User: The target is a Zn-ribbon domain-containing OB-fold protein from Nitrospirota: MARKKKEPRPDVVPFEIPDRIEMNYRYSYGGISPFFRAIKEEANLLGSRCARCKKTYLPPRINCSQCYRPTKWVPLGNEGTVITCTTVYYATSRFFSKTPFVCAYIRVDGADTLLLQNIILDDVTQARPGIRVRALFRPERKGEMADFYFVPV

The starting binder is a nanobody: EVQLVESGGGLVQPGGSLRLSCAASGFTFSRSIFAWFRQAPGKEREGVSGIVIIAGETYYADSVKGRFTISSDNAKNTVYLQMNSLRPEDTAVYYCARTKLLDVLNIDPKTYDYWGKGTLVTVSS

In silico complex, binder last:
Amino acid sequence: MARKKKEPRPDVVPFEIPDRIEMNYRYSYGGISPFFRAIKEEANLLGSRCARCKKTYLPPRINCSQCYRPTKWVPLGNEGTVITCTTVYYATSRFFSKTPFVCAYIRVDGADTLLLQNIILDDVTQARPGIRVRALFRPERKGEMADFYFVPV
Amino acid sequence: EVQLVESGGGLVQPGGSLRLSCAASGFTFSRSIFAWFRQAPGKEREGVSGIVIIAGETYYADSVKGRFTISSDNAKNTVYLQMNSLRPEDTAVYYCARTKLLDVLNIDPKTYDYWGKGTLVTVSS
């Protein structure tokens, strides 16, 4: 009588090999370049509005998602309301130099769409839908989303 | 009542170091933006450094970059300015200031709403 227990097959267990892929390239933001220029040069959130559908986009869209007509640029304020959020406890991106942090969809006042951005709180456990936030822009800006973040009002 | 009390000033030789402290009370520390300003005799008040407490974001005047470090201890409601490699041109009264209303971190005195009384730093042989 064989007493062989079925030996576990070697499972395919992923093991991590540290590696880094870097690419250098140049790109244009195309038709939404004014949004990133406003961040860099004005420290301002620039949305776009379809007058026909009465819908204001932030992030902006060149054309309305409903009627496809061109939109017009509209400056927005820097305050908004958190619609949904989550706390990130582990991050490997150099864009997140410190954990924990809160990542949120924020409705900026005057926009009909949501902006995804980080919120900095001293107590991340207080992050919840409904809190009021405002954008704070870094003094040296490159024209990218990392140039600003939200803080509680 | 909001109060800002600076300390740590004094006489130091060129190349020396001092650490200034700004003790804050009477408001929510974590939601504040603090800055250090200085005023030398016969000169306008100029910005030195600033910090957004909740984010840890800092800013420095070009004349002090690499020599001065702003920091905070939130448990003590205190902002610090570590000043290294001091030069005679750093001689001034140093003021701590606070605001909640900045959209962009800056060191423009017009945007700060509370001020301490200052502490004298003298850099001389």

Where do they meet?

Expert: These complexes are models, so every structure and outcome here is computed, not measured. Numbering runs sequentially along each chain, without an antibody scheme.

The site spans the target's strand from Arg134 to Phe137, the following loop through Glu140, and nearby Ile120, Leu121, Asp122, Tyr149, Val151 and Pro152. The binder approaches with all three CDR loops. This starting design is the first baseline.

User: The first trial is p.Glu57Asp/p.Leu102Asp/p.Pro109Leu. How does it fare?

Expert: It ranks higher and becomes the baseline. In CDR2, Asp57 keeps the salt bridge to target Arg138 and trades packing there for packing and a hydrogen bond with target Tyr149. In CDR3, position 102 loses its backbone hydrogen bond to target Arg134, while 109 makes no steady contact either way. The pose also shifts, so no single mutation earns the credit.

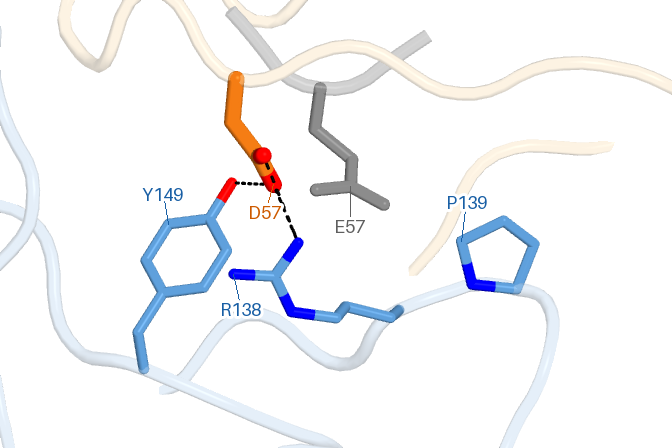
Binder p.Glu57Asp beside target Arg138, Pro139 and Tyr149, with the old side chain gray, the new orange and target residues blue. Only one of the repeated predictions is pictured each time, with dashes for its possible hydrogen bonds; a bond that most other predictions lack is treated as absent in the text.

User: What about p.Leu101Asn/p.Asp113Ala?

Expert: That ranks far lower. Leu101 in CDR3 packs against target Leu136 and Val151 and makes a backbone hydrogen bond to Arg134; Asn101 holds none of these, and the binder moves. Position 113 has no stable contact in either form. Losing a hydrophobic anchor may explain the drop.

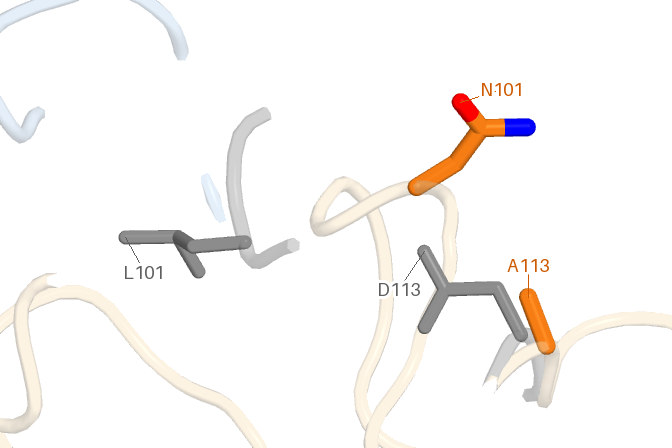
Binder p.Leu101Asn/p.Asp113Ala, with the old binder laid onto the new pose and no target residue near enough to draw.

User: And p.Arg31Tyr/p.Asp57Thr?

Expert: The pair is predicted to impair binding severely. In the baseline, Arg31 of CDR1 hydrogen-bonds to the backbone of target Pro152, and Asp57 pairs with target Arg138. Neutral threonine cannot form that salt bridge, but the variant's placement is too uncertain to read new contacts.

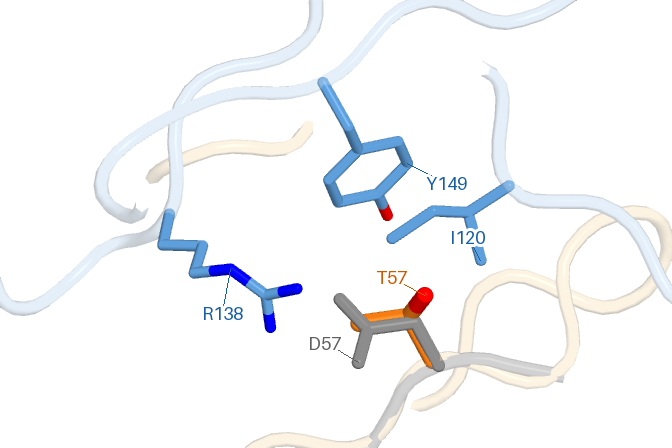
Binder p.Asp57Thr near target Ile120, Arg138 and Tyr149, with the variant laid onto the earlier design's pose.

User: What does p.Gly56Glu/p.Asp108Lys/p.Thr111Asp do?

Expert: It ranks lower. Gly56 in CDR2 only grazes target Asp122, whereas Glu56 forms a salt bridge with target Lys98. Positions 108 and 111 make no lasting contact. However, binder Val52 and Ile54 lose their packing on target Leu136 and Val151 respectively, perhaps outweighing the new charge pair.

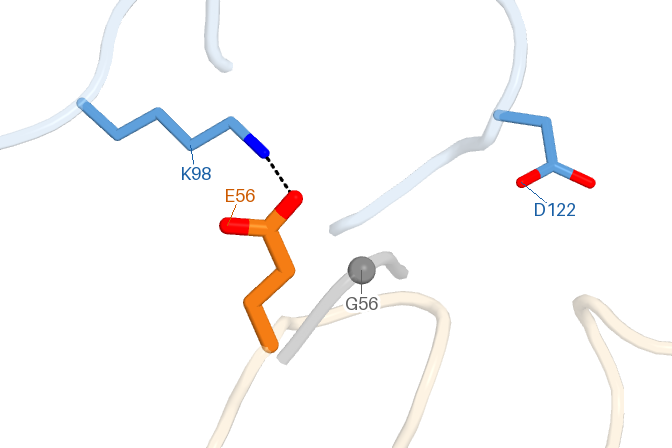
Binder p.Gly56Glu with target Lys98 and Asp122.

User: Next is p.Thr99Asn/p.Thr111Asp/p.Asp113Ala.

Expert: This is predicted to improve binding, and all three mutations carry forward. None of these CDR3 positions steadily touches the target before or after, so the effect is probably indirect. The pose shifts, and binder Arg31 gains packing on target Pro152 and hydrogen bonds with Arg134 and Val153. Target Glu140 loses both a salt bridge with binder Lys65 and a like-charge encounter with binder Asp62.

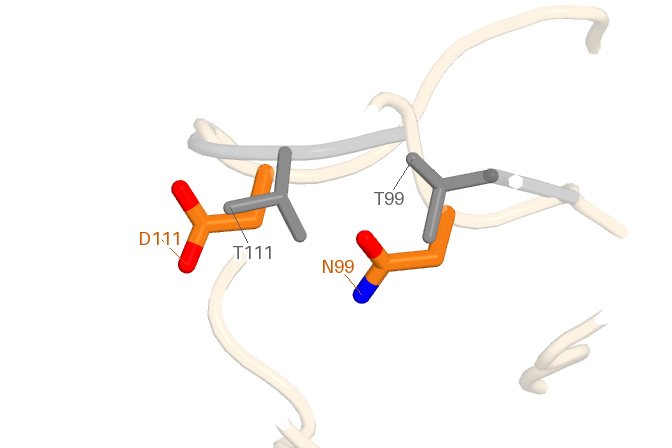
Binder p.Thr99Asn/p.Thr111Asp, with the old binder laid onto the new pose and no target residue in drawing range.

User: How about p.Phe34Met/p.Leu101Asn?

Expert: The variant ranks higher and takes over as baseline. Neither residue at CDR1 position 34 holds a target contact, and leucine and asparagine at 101 both just brush target Arg134. Contacts do not explain the gain. Leu101 has no packing left to lose in this pose, which may be why asparagine is now tolerated.

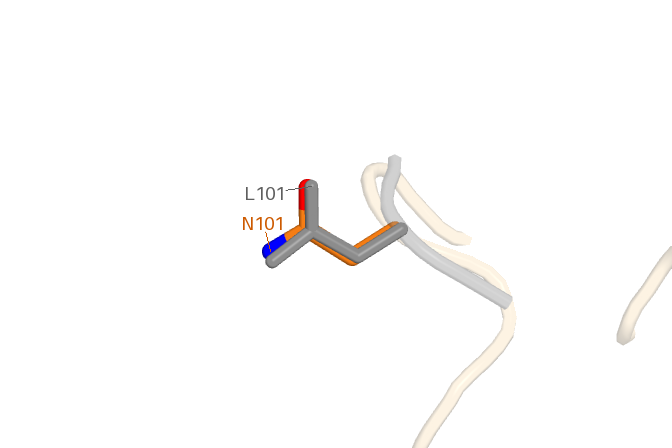
Binder p.Leu101Asn, with no target residue close enough to show.

User: What happens with p.Ser30Gln/p.Tyr59Arg/p.Asp103Tyr?

Expert: It ranks much lower. In CDR1, Gln30 turns a glancing contact with target Asp122 into a hydrogen bond. In CDR3, Tyr103 adds packing on target Asn78 and Arg134 and retains the backbone bond to Phe137. But Arg59 in CDR2 packs only on target Pro139, where tyrosine also covers Glu140. Binder Leu105 loses its own backbone bond to target Phe137, and binder Ile33 and Ile54 lose packing, suggesting a poorer overall fit.

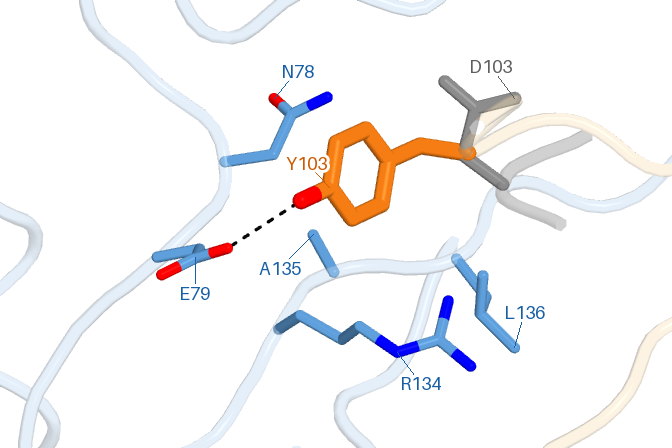
Binder p.Asp103Tyr among target Asn78, Glu79, Arg134, Ala135 and Leu136.

User: And p.Asp57Thr/p.Tyr59Leu?

Expert: Those mutations are predicted to impair binding greatly, and no reliable pose emerges. They remove the acid facing target Arg138 and Tyr149, along with the ring lying on Pro139 and Glu140. Either loss could matter.

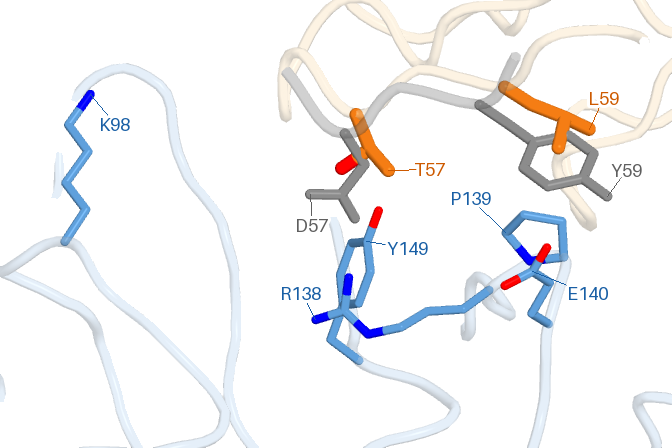
Binder p.Asp57Thr/p.Tyr59Leu near target Lys98, Arg138, Pro139, Glu140 and Tyr149.

User: What about p.Asp57Leu/p.Leu105Ile?

Expert: This ranks far lower, again without a trustworthy placement. Baseline Leu105 in CDR3 bonds backbone to backbone with target Phe137 and packs on Pro139; isoleucine's branching near the backbone might disturb that. Still, every variant lacking an acid at 57 loses its pose, which points toward the salt bridge with target Arg138.

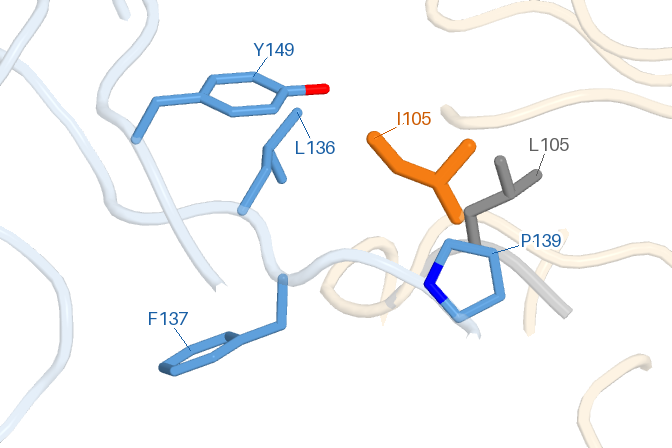
Binder p.Leu105Ile near target Leu136, Phe137, Pro139 and Tyr149.

User: How does p.Arg31Val/p.Asp103Leu compare?

Expert: It ranks below the baseline. Val31 keeps the backbone bond to target Arg134 and packing on Pro152, but gives up arginine's salt bridge with Asp122 and hydrogen bonds to the Pro152 and Val153 backbone. Leu103 retains its backbone bond to target Phe137 and adds packing there and on Asn78, apparently too little to compensate.

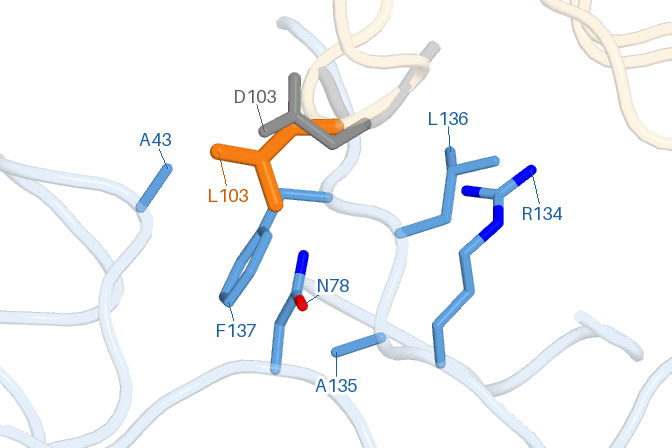
Binder p.Asp103Leu with target Ala43, Asn78, Arg134, Ala135, Leu136 and Phe137.

User: And p.Val52Ala/p.Asp57Glu?

Expert: Binding is predicted to improve, making this the baseline. Ala52 in CDR2 still packs on target Leu136. The restored, longer Glu57 keeps the salt bridge with target Arg138 and packs against it, giving up the Tyr149 contacts. Binder Val104 also gains packing on target Ala43. Which mutation helps is unresolved.

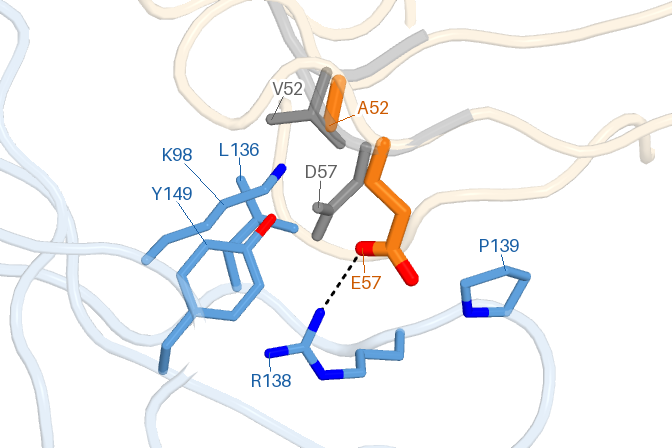
Binder p.Val52Ala/p.Asp57Glu beside target Lys98, Leu136, Arg138, Pro139 and Tyr149.

User: What comes of p.Ile33Met/p.Asp102Ile?

Expert: The design ranks far lower. Met33 in CDR1 packs on target Leu136 as isoleucine does, and position 102 keeps the backbone bond it makes to target Arg134 in the baseline. Binder Ala52, Ile54 and Tyr59 each lose a packing contact. Removing a negative charge near that arginine may also hurt, though no salt bridge is modelled there.

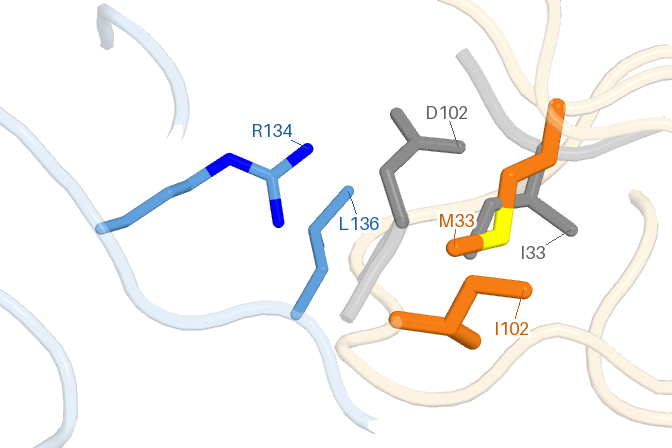
Binder p.Ile33Met/p.Asp102Ile with target Arg134 and Leu136.

User: How about p.Arg31Tyr/p.Tyr59Asn?

Expert: That is predicted to impair binding. Tyr31 packs on target Leu121, Val151 and Pro152 and hydrogen-bonds to the Asp122 backbone, but forfeits the salt bridge and the bond to Val153. The smaller Asn59 touches target Pro139 but no longer Glu140. Added packing at 31 seemingly cannot cover these losses.

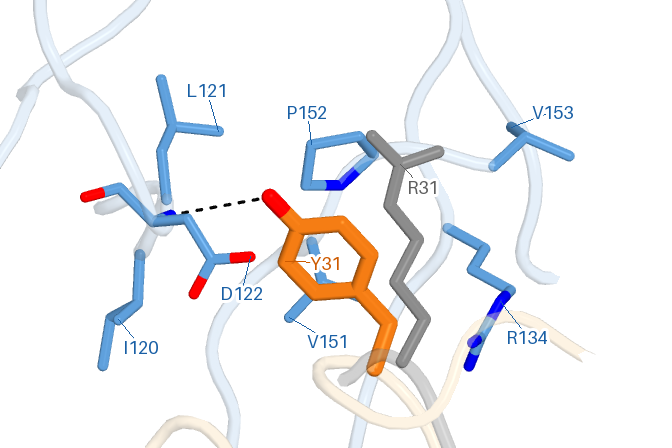
Binder p.Arg31Tyr amid target Ile120, Leu121, Asp122, Arg134, Val151, Pro152 and Val153.

User: What about p.Ile54Thr/p.Asp102Leu?

Expert: It ranks lower. Ile54 in CDR2 rests against target Ile120, Leu121, Asp122 and Val151. Thr54 retains only Val151 and adds a hydrogen bond to target Arg134, probably a poor trade on this largely hydrophobic patch. Leu102 preserves its backbone bond to target Arg134 but removes the nearby negative charge.

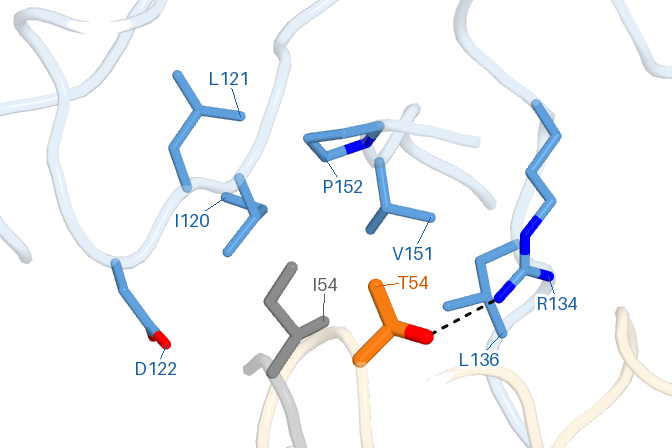
Binder p.Ile54Thr among target Ile120, Leu121, Asp122, Arg134, Leu136, Val151 and Pro152.

User: And p.Ser30Glu/p.Tyr59Leu/p.Leu105Ala?

Expert: The combination is predicted to impair binding sharply. Ser30 hydrogen-bonds to target Asp122, whereas Glu30 puts a like charge beside it, probably causing repulsion. Leu59 keeps target Pro139 but loses Glu140. Ala105 preserves leucine's contacts with target Phe137 and Pro139, despite its smaller size.

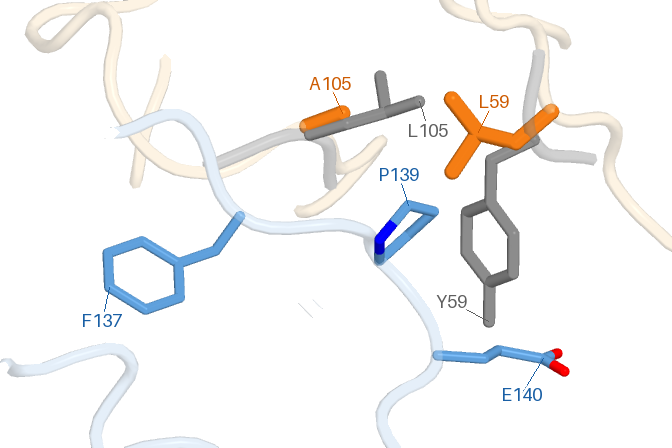
Binder p.Tyr59Leu/p.Leu105Ala with target Phe137, Pro139 and Glu140.

User: Which design is best overall?

Expert: The baseline established by p.Val52Ala/p.Asp57Glu ranks far higher than the start and has a confidently predicted interface. Its net mutations are p.Phe34Met/p.Val52Ala/p.Thr99Asn/p.Leu101Asn/p.Leu102Asp/p.Pro109Leu/p.Thr111Asp/p.Asp113Ala.

Its sequence is: EVQLVESGGGLVQPGGSLRLSCAASGFTFSRSIMAWFRQAPGKEREGVSGIAIIAGETYYADSVKGRFTISSDNAKNTVYLQMNSLRPEDTAVYYCARNKNDDVLNIDLKDYAYWGKGTLVTVSS

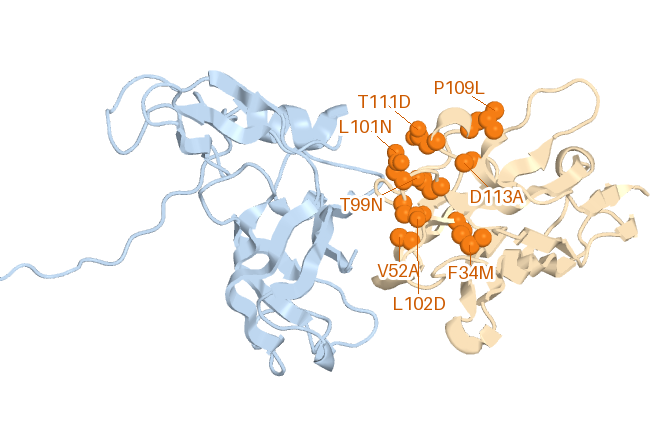
The whole final complex, with the target pale blue, the binder pale orange and side chains differing from the start as orange spheres.

User: So what does this target want from a binder?

Expert: The predictions favor complementary charges around a hydrophobic center, although the mutations come in groups, so individual preferences are inferred. Binder position 57 needs an acid for target Arg138, while Arg31 and the small, neutral Ser30 suit target Asp122. Between them, binder Ile54 covers target Ile120, Leu121 and Val151, and binder Ile33 and Ala52 meet target Leu136. Binder Tyr59 spans target Pro139 and Glu140. In CDR3, Asp102, Asp103 and Leu105 use their backbones to grip the target strand at Arg134 and Phe137.

The models argue against neutralizing 57, placing an acid at 30, replacing Arg31 or Tyr59, making 54 small and polar, or giving 102 and 103 bulky, uncharged side chains. A new contact is no guarantee of better predicted binding when it comes at the cost of established ones.